Side-chain replacements in a minibinder for a Hymenobacter STAS/SEC14 domain-containing protein

The binder covered a helical stretch of the target, a STAS/SEC14 domain-containing protein from Hymenobacter, where nonpolar side chains lay among basic residues and beside acidic loops. All structures and outcomes were computed, and none was measured experimentally.

Target sequence: MSYDFDNMWLSVEWRGHQEPGTIQADCELILHYLMEHDGHKLLCDGSDARDGWDGIERWVGQQYFPRLAQAGVQAVAWINPTDLVSKAEILTIVRYATTPYVSVFDCGAQACDWLRQTHLAAYE

Starting binder sequence: NREERRRLSEELRPILVAKIRRFMAAEREAERVRREGGDPARLAELEAEVRRLLREMRAIAREMRALEAQ

Co-folded model of the target and the binder:
Amino acid sequence: MSYDFDNMWLSVEWRGHQEPGTIQADCELILHYLMEHDGHKLLCDGSDARDGWDGIERWVGQQYFPRLAQAGVQAVAWINPTDLVSKAEILTIVRYATTPYVSVFDCGAQACDWLRQTHLAAYE
Amino acid sequence: NREERRRLSEELRPILVAKIRRFMAAEREAERVRREGGDPARLAELEAEVRRLLREMRAIAREMRALEAQ
Repeated sequence: MSYDFDNMWLSVEWRGHQEPGTIQADCELILHYLMEHDGHKLLCDGSDARDGWDGIERWVGQQYFPRLAQAGVQAVAWINPTDLVSKAEILTIVRYATTPYVSVFDCGAQACDWLRQTHLAAYE
Repeated sequence: NREERRRLSEELRPILVAKIRRFMAAEREAERVRREGGDPARLAELEAEVRRLLREMRAIAREMRALEAQ
């Protein structure tokens, strides 16, 4: 997990098999880091993820993502895993999401381009 | 046996690919219709298709995981 100061977003990488409890704990660390950096954009690179999301898809989409939005995150770009089962899990999470803006991409370059071009709502 | 379970999982793979592709296309179209203030009936049809495809792709993914977990 690292903050990209050139693009002003937090980058997170998900690799291999994960346990749901470990994913949830890491999600809390990500939220903490975003709050510390006053981060508004999150890049999730799941290209090498295998599994572990089954059973927590609703929690991520309907509980965790709204907490990110409440903390100031306005856009999340998610790079899909190449593993088909993990891809189905990620698509399920995104389907549950209502806030913030969450988009999925099969290509990392497209994810970064979209996130870079996403304008933050800074006014009323 | 293990070999047969692996073969069955590989038969499901192209079906899952097709379902995911259709799901993503339907979701993209639904978002476009929603953004442009399109026909509510058309949007309802797209949302129903998205929900059906989600259920189907999740069922296939779970079956593949079970076959491969042996």

The 70-residue starting binder, the initial lead, contacted the target through two helices. The first lay against target L84, K87 and L91. The second met target V85, A88, L91 and T92, with polar contacts to D54, E89, R95 and Y96. All replacements were made in the binder, each time in the current lead.

The first design combined I to L at position 20, V to I at position 33 and A to P at position 59, and it ranked worse. No reliable pose was obtained. Binder I20 had rested against target K87, while the other two positions lacked steady contacts. Proline may have disrupted the second helix, but its effect was not isolated.

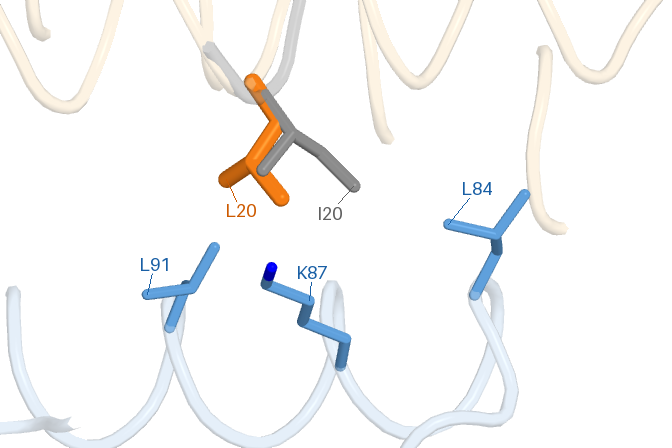
I to L at position 20, overlaid on the earlier pose near target L84, K87 and L91, with the old side chain gray, the new one orange and target residues blue. Here and below, any dashes link polar atoms that lie close in one sampled model; the description keeps to bonds found in a majority of the models.

With E to A at position 47 and R to Q at position 65, computed binding went down sharply. Binder E47 had formed a salt bridge with target R95, and binder R65 had paired with target D54 and E89. Removing these charges from opposite ends of the site may explain why the complex could not be modelled with confidence.

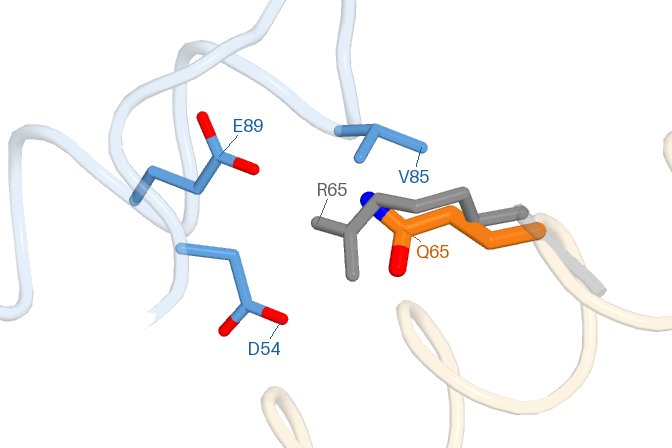
R to Q at position 65, overlaid on the earlier pose near target D54, V85 and E89.

The single replacement of M to Q at position 24 was predicted to be beneficial. Methionine had only grazed target N80, K87 and D106, whereas glutamine settled against L91, and binder R65 gained contact with target V85. A long side chain with a polar tip probably suited this partly charged border. This design became the current lead.

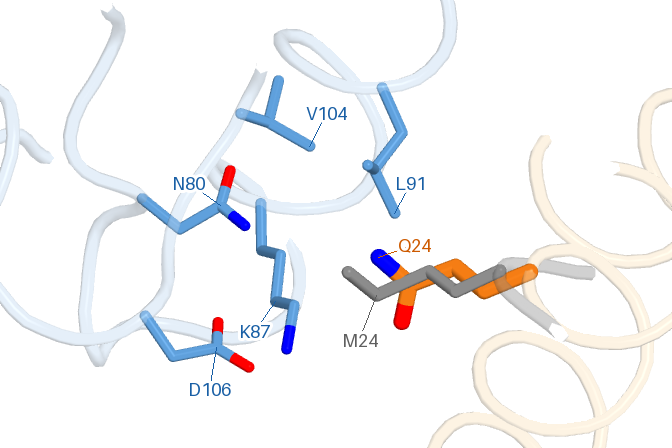
M to Q at position 24, with target N80, K87, L91 and D106.

A design carrying R to L at position 13, F to Y at position 23 and R to F at position 65 scored far below the current lead. Its placement was uncertain. Binder R13 had touched target L84, and binder F23 had lain against L91 and R95. Phenylalanine could not reproduce the salt bridges of binder R65, one plausible cause among the three changes.

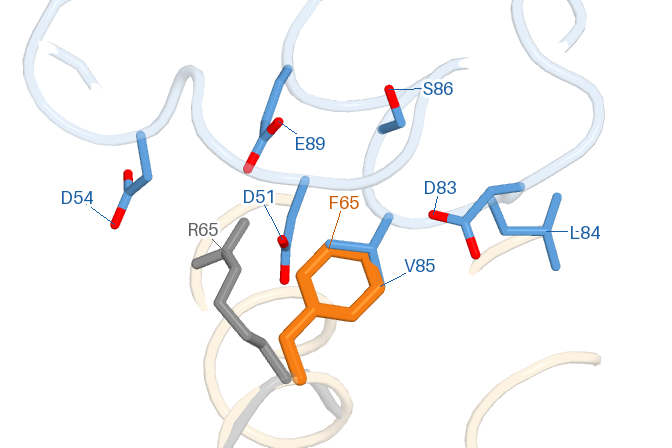
R to F at position 65, overlaid on the earlier pose near target D54, V85 and E89.

Pairing R to G at position 13 with L to N at position 54 raised computed binding. Glycine gave up most of the contact with target L84. Asparagine stayed against target R95, as leucine had, and added a hydrogen bond to the hydroxyl-bearing T92. Binder R65 gained a hydrogen bond to the backbone of target R50, though near that residue's like charge, and binder E47 lost its salt bridge. Both replacements were carried forward, their separate contributions unknown.

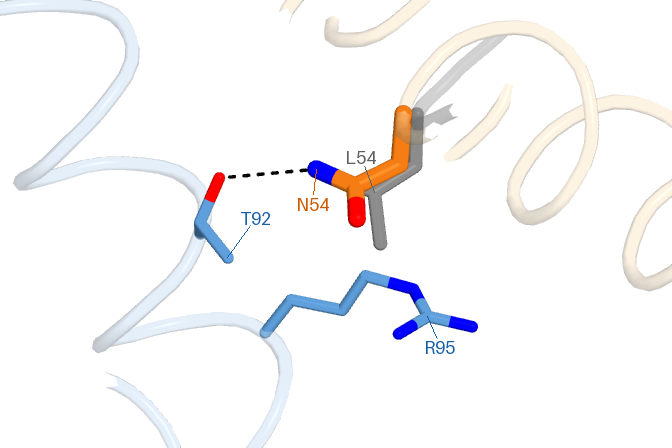
L to N at position 54, with target T92 and R95.

A to F at position 61, made alone, was predicted to be strongly deleterious. The alanine had sat against target V85, and the variant found no dependable pose. The helix probably approached too closely there to admit an aromatic ring.

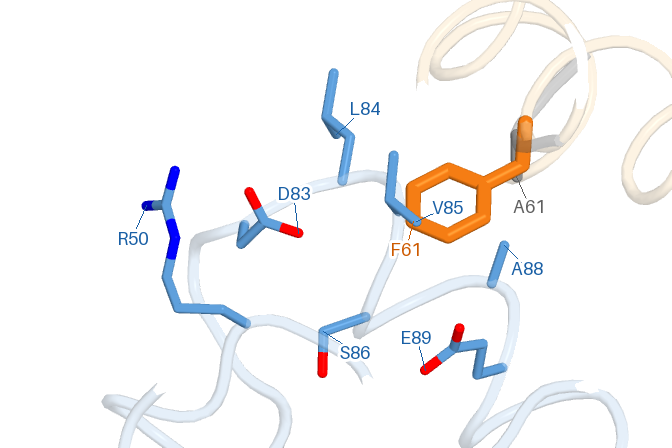
A to F at position 61, overlaid on the earlier pose near target L84, V85, A88 and E89.

After Q to V at position 24, the design ranked far worse. Glutamine had contacted target L91, but the binder now adopted a different pose, with valine against target Y33, E36 and H37. Short, branched and nonpolar, valine may have lacked the reach and polarity that suited the original site.

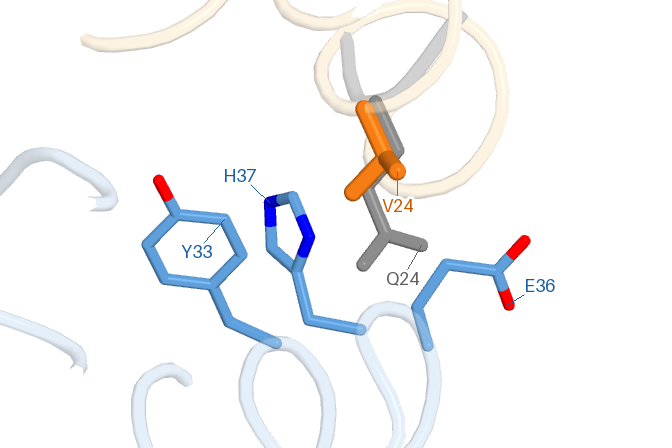
Q to V at position 24, with the earlier binder superimposed and target Y33, E36 and H37 drawn.

The next design joined E to Y at position 11, N to L at position 54 and R to Q at position 58, and it scored below the current lead. Position 11 stayed clear of the target. Leucine forfeited the hydrogen bond to target T92, and glutamine traded salt bridges with target D54 and E57 for a hydrogen bond to Y96. Contacts with target K87, L91 and V85 were also lost, and new salt bridges to E89 and R95 apparently did not compensate.

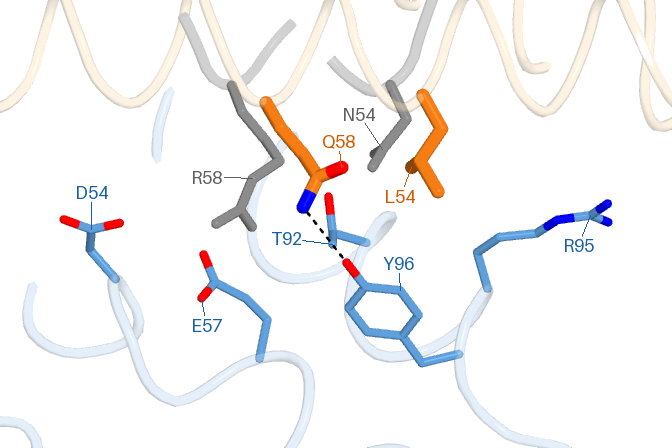
R to Q at position 58 and N to L at position 54, with target D54, E57, T92, R95 and Y96.

Together, L to W at position 16, R to Y at position 51 and M to F at position 57 lowered computed binding greatly. Binder L16 had met target L84, binder M57 had fitted against A88 and L91, and binder R51 had merely brushed R95. No trustworthy complex emerged, perhaps because rigid rings crowded surfaces that aliphatic chains had fitted.

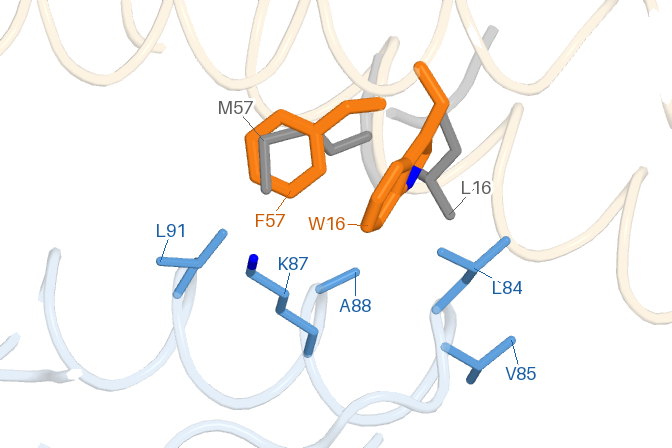
M to F at position 57 and L to W at position 16, with target L84, A88 and L91.

E to K at position 27, M to A at position 64 and R to Y at position 65 gave a design that ranked far worse. Its pose was unresolved. Lysine introduced a like charge near target R95, and alanine shortened a side chain that had reached V85. Tyrosine removed the charge that had by then paired with target D51 and D83. Any of these could have contributed.

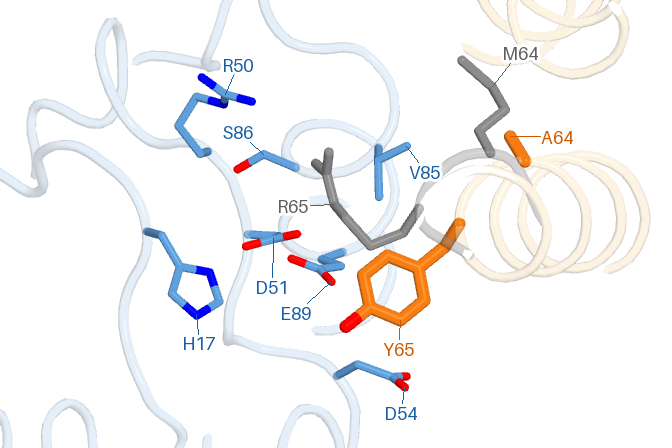
R to Y at position 65 and M to A at position 64, with target R50, D51, D54 and V85.

The combination of G to P at position 13 and I to F at position 20 was predicted to be highly deleterious. Glycine had hardly engaged target L84, while isoleucine had nestled against K87 and L91. Proline may have distorted the first helix, or the ring may have been too bulky, but the model was too uncertain to tell.

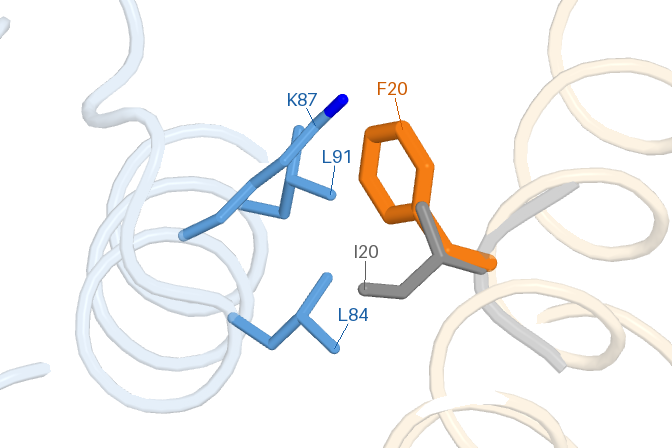
I to F at position 20, overlaid on the earlier pose near target L84, K87 and L91.

With L to Q at position 16, R to H at position 62 and R to E at position 65, the design scored far below the current lead. No convincing pose remained. The changes put a polar group beside target L84, removed the arginine paired with target D54, and reversed the charge facing target D51 and D83. Repulsion from these acidic residues probably contributed.

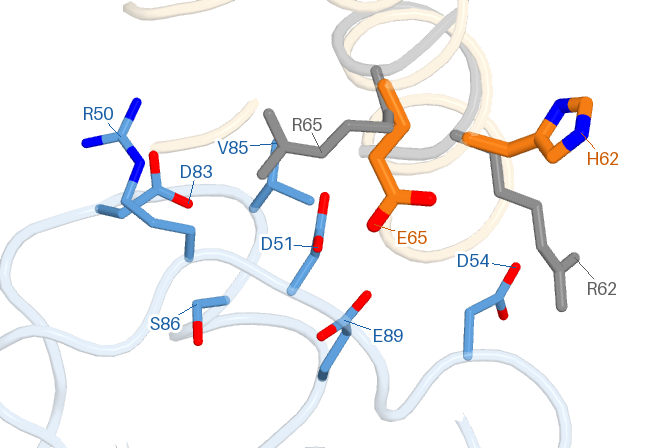
R to E at position 65 and R to H at position 62, overlaid on the earlier pose near target D51, D54 and D83.

On its own, R to I at position 58 ranked worse. Isoleucine kept the contact with target T92 but could not form arginine's salt bridges with target D54 and E57. Binder I20 also lost touch with target K87. Contact with T92 alone thus seemed insufficient at position 58.

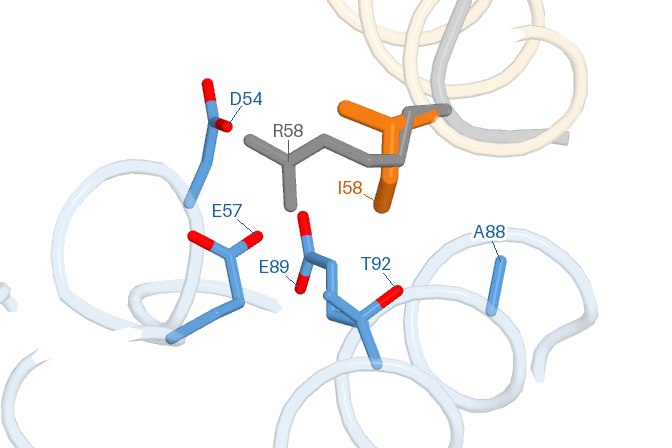
R to I at position 58, with target D54, E57, E89 and T92.

When V to L at position 50 accompanied R to I at position 58, computed binding fell far below that of the current lead. The salt bridges from position 58 were again missing, and binder R65 lost its hydrogen bond to the backbone of target R50. Leucine, like valine, only skimmed target R95, so its own contacts did not explain the larger drop.

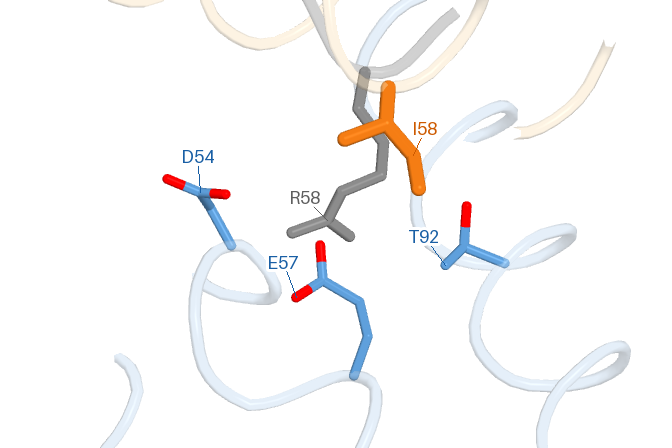
R to I at position 58, with target D54, E57 and T92.

A design with P to V at position 14, V to A at position 17 and V to L at position 50 scored above the current lead. Position 14 made no steady contact, alanine still touched target L84, and leucine remained marginal to R95. Binder Q24 exchanged its contact with target L91 for a hydrogen bond to K87, and binder E47 regained its salt bridge with R95, while binder R58 lost its salt bridges. Removing proline may have regularized the first helix, though this was not tested separately. All three replacements were kept.

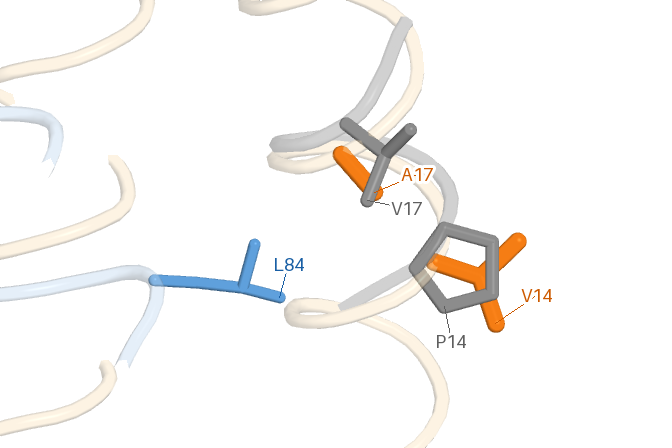
V to A at position 17 and P to V at position 14, with target L84.

E to V at position 27 with R to D at position 51 was predicted to be neutral. Aspartate formed a salt bridge with target R95, which arginine had scarcely reached, and valine lost a faint contact with L91. Binder N54 lost its contact with R95, possibly offsetting the gain. Neither replacement was retained.

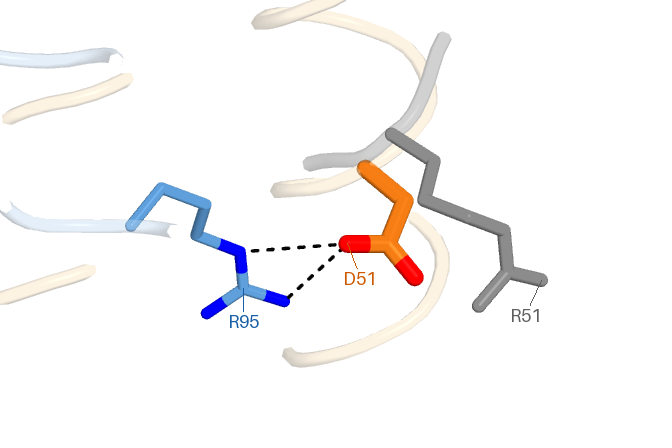
R to D at position 51, with target R95.

The best design overall carried G13, V14, A17, Q24, L50 and N54. It ranked far better than the start and had a confidently predicted interface.

Final binder sequence: NREERRRLSEELGVILAAKIRRFQAAEREAERVRREGGDPARLAELEAELRRLNREMRAIAREMRALEAQ

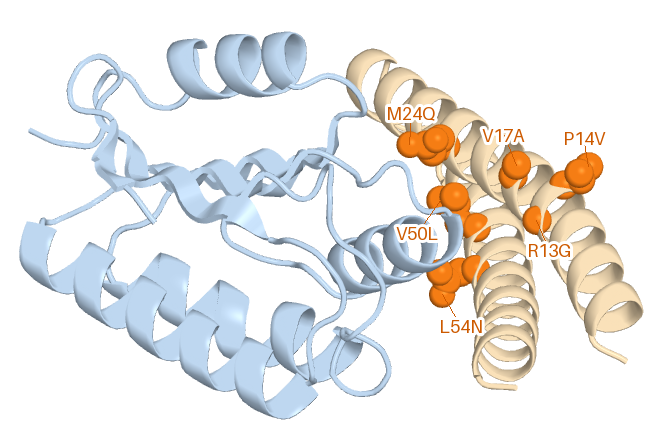
The final complex, with the target pale blue, the binder pale orange and side chains differing from the start as orange spheres.

The predictions favored a closely fitting nonpolar center. Binder L16 and A17 covered target L84, I20 met K87, F23 and M57 covered L91, and A61 and M64 met V85. A small side chain was preferred at position 61, and designs placing aromatic rings at 16, 20 or 57 fared badly, although always with other changes.

Around this center, the models favored glutamine at binder position 24 for target K87, asparagine at 54 for T92, and glutamate at 47 opposite R95. Arginine was preferred at binder position 58, beside target T92, and at 65, facing target D54 and E89. Every design that replaced R65 ranked far worse, though none changed it alone. The predictions argued against bulk at position 61, valine at 24 and loss of positive charge near the target's acidic residues, and more tentatively against proline within the helices.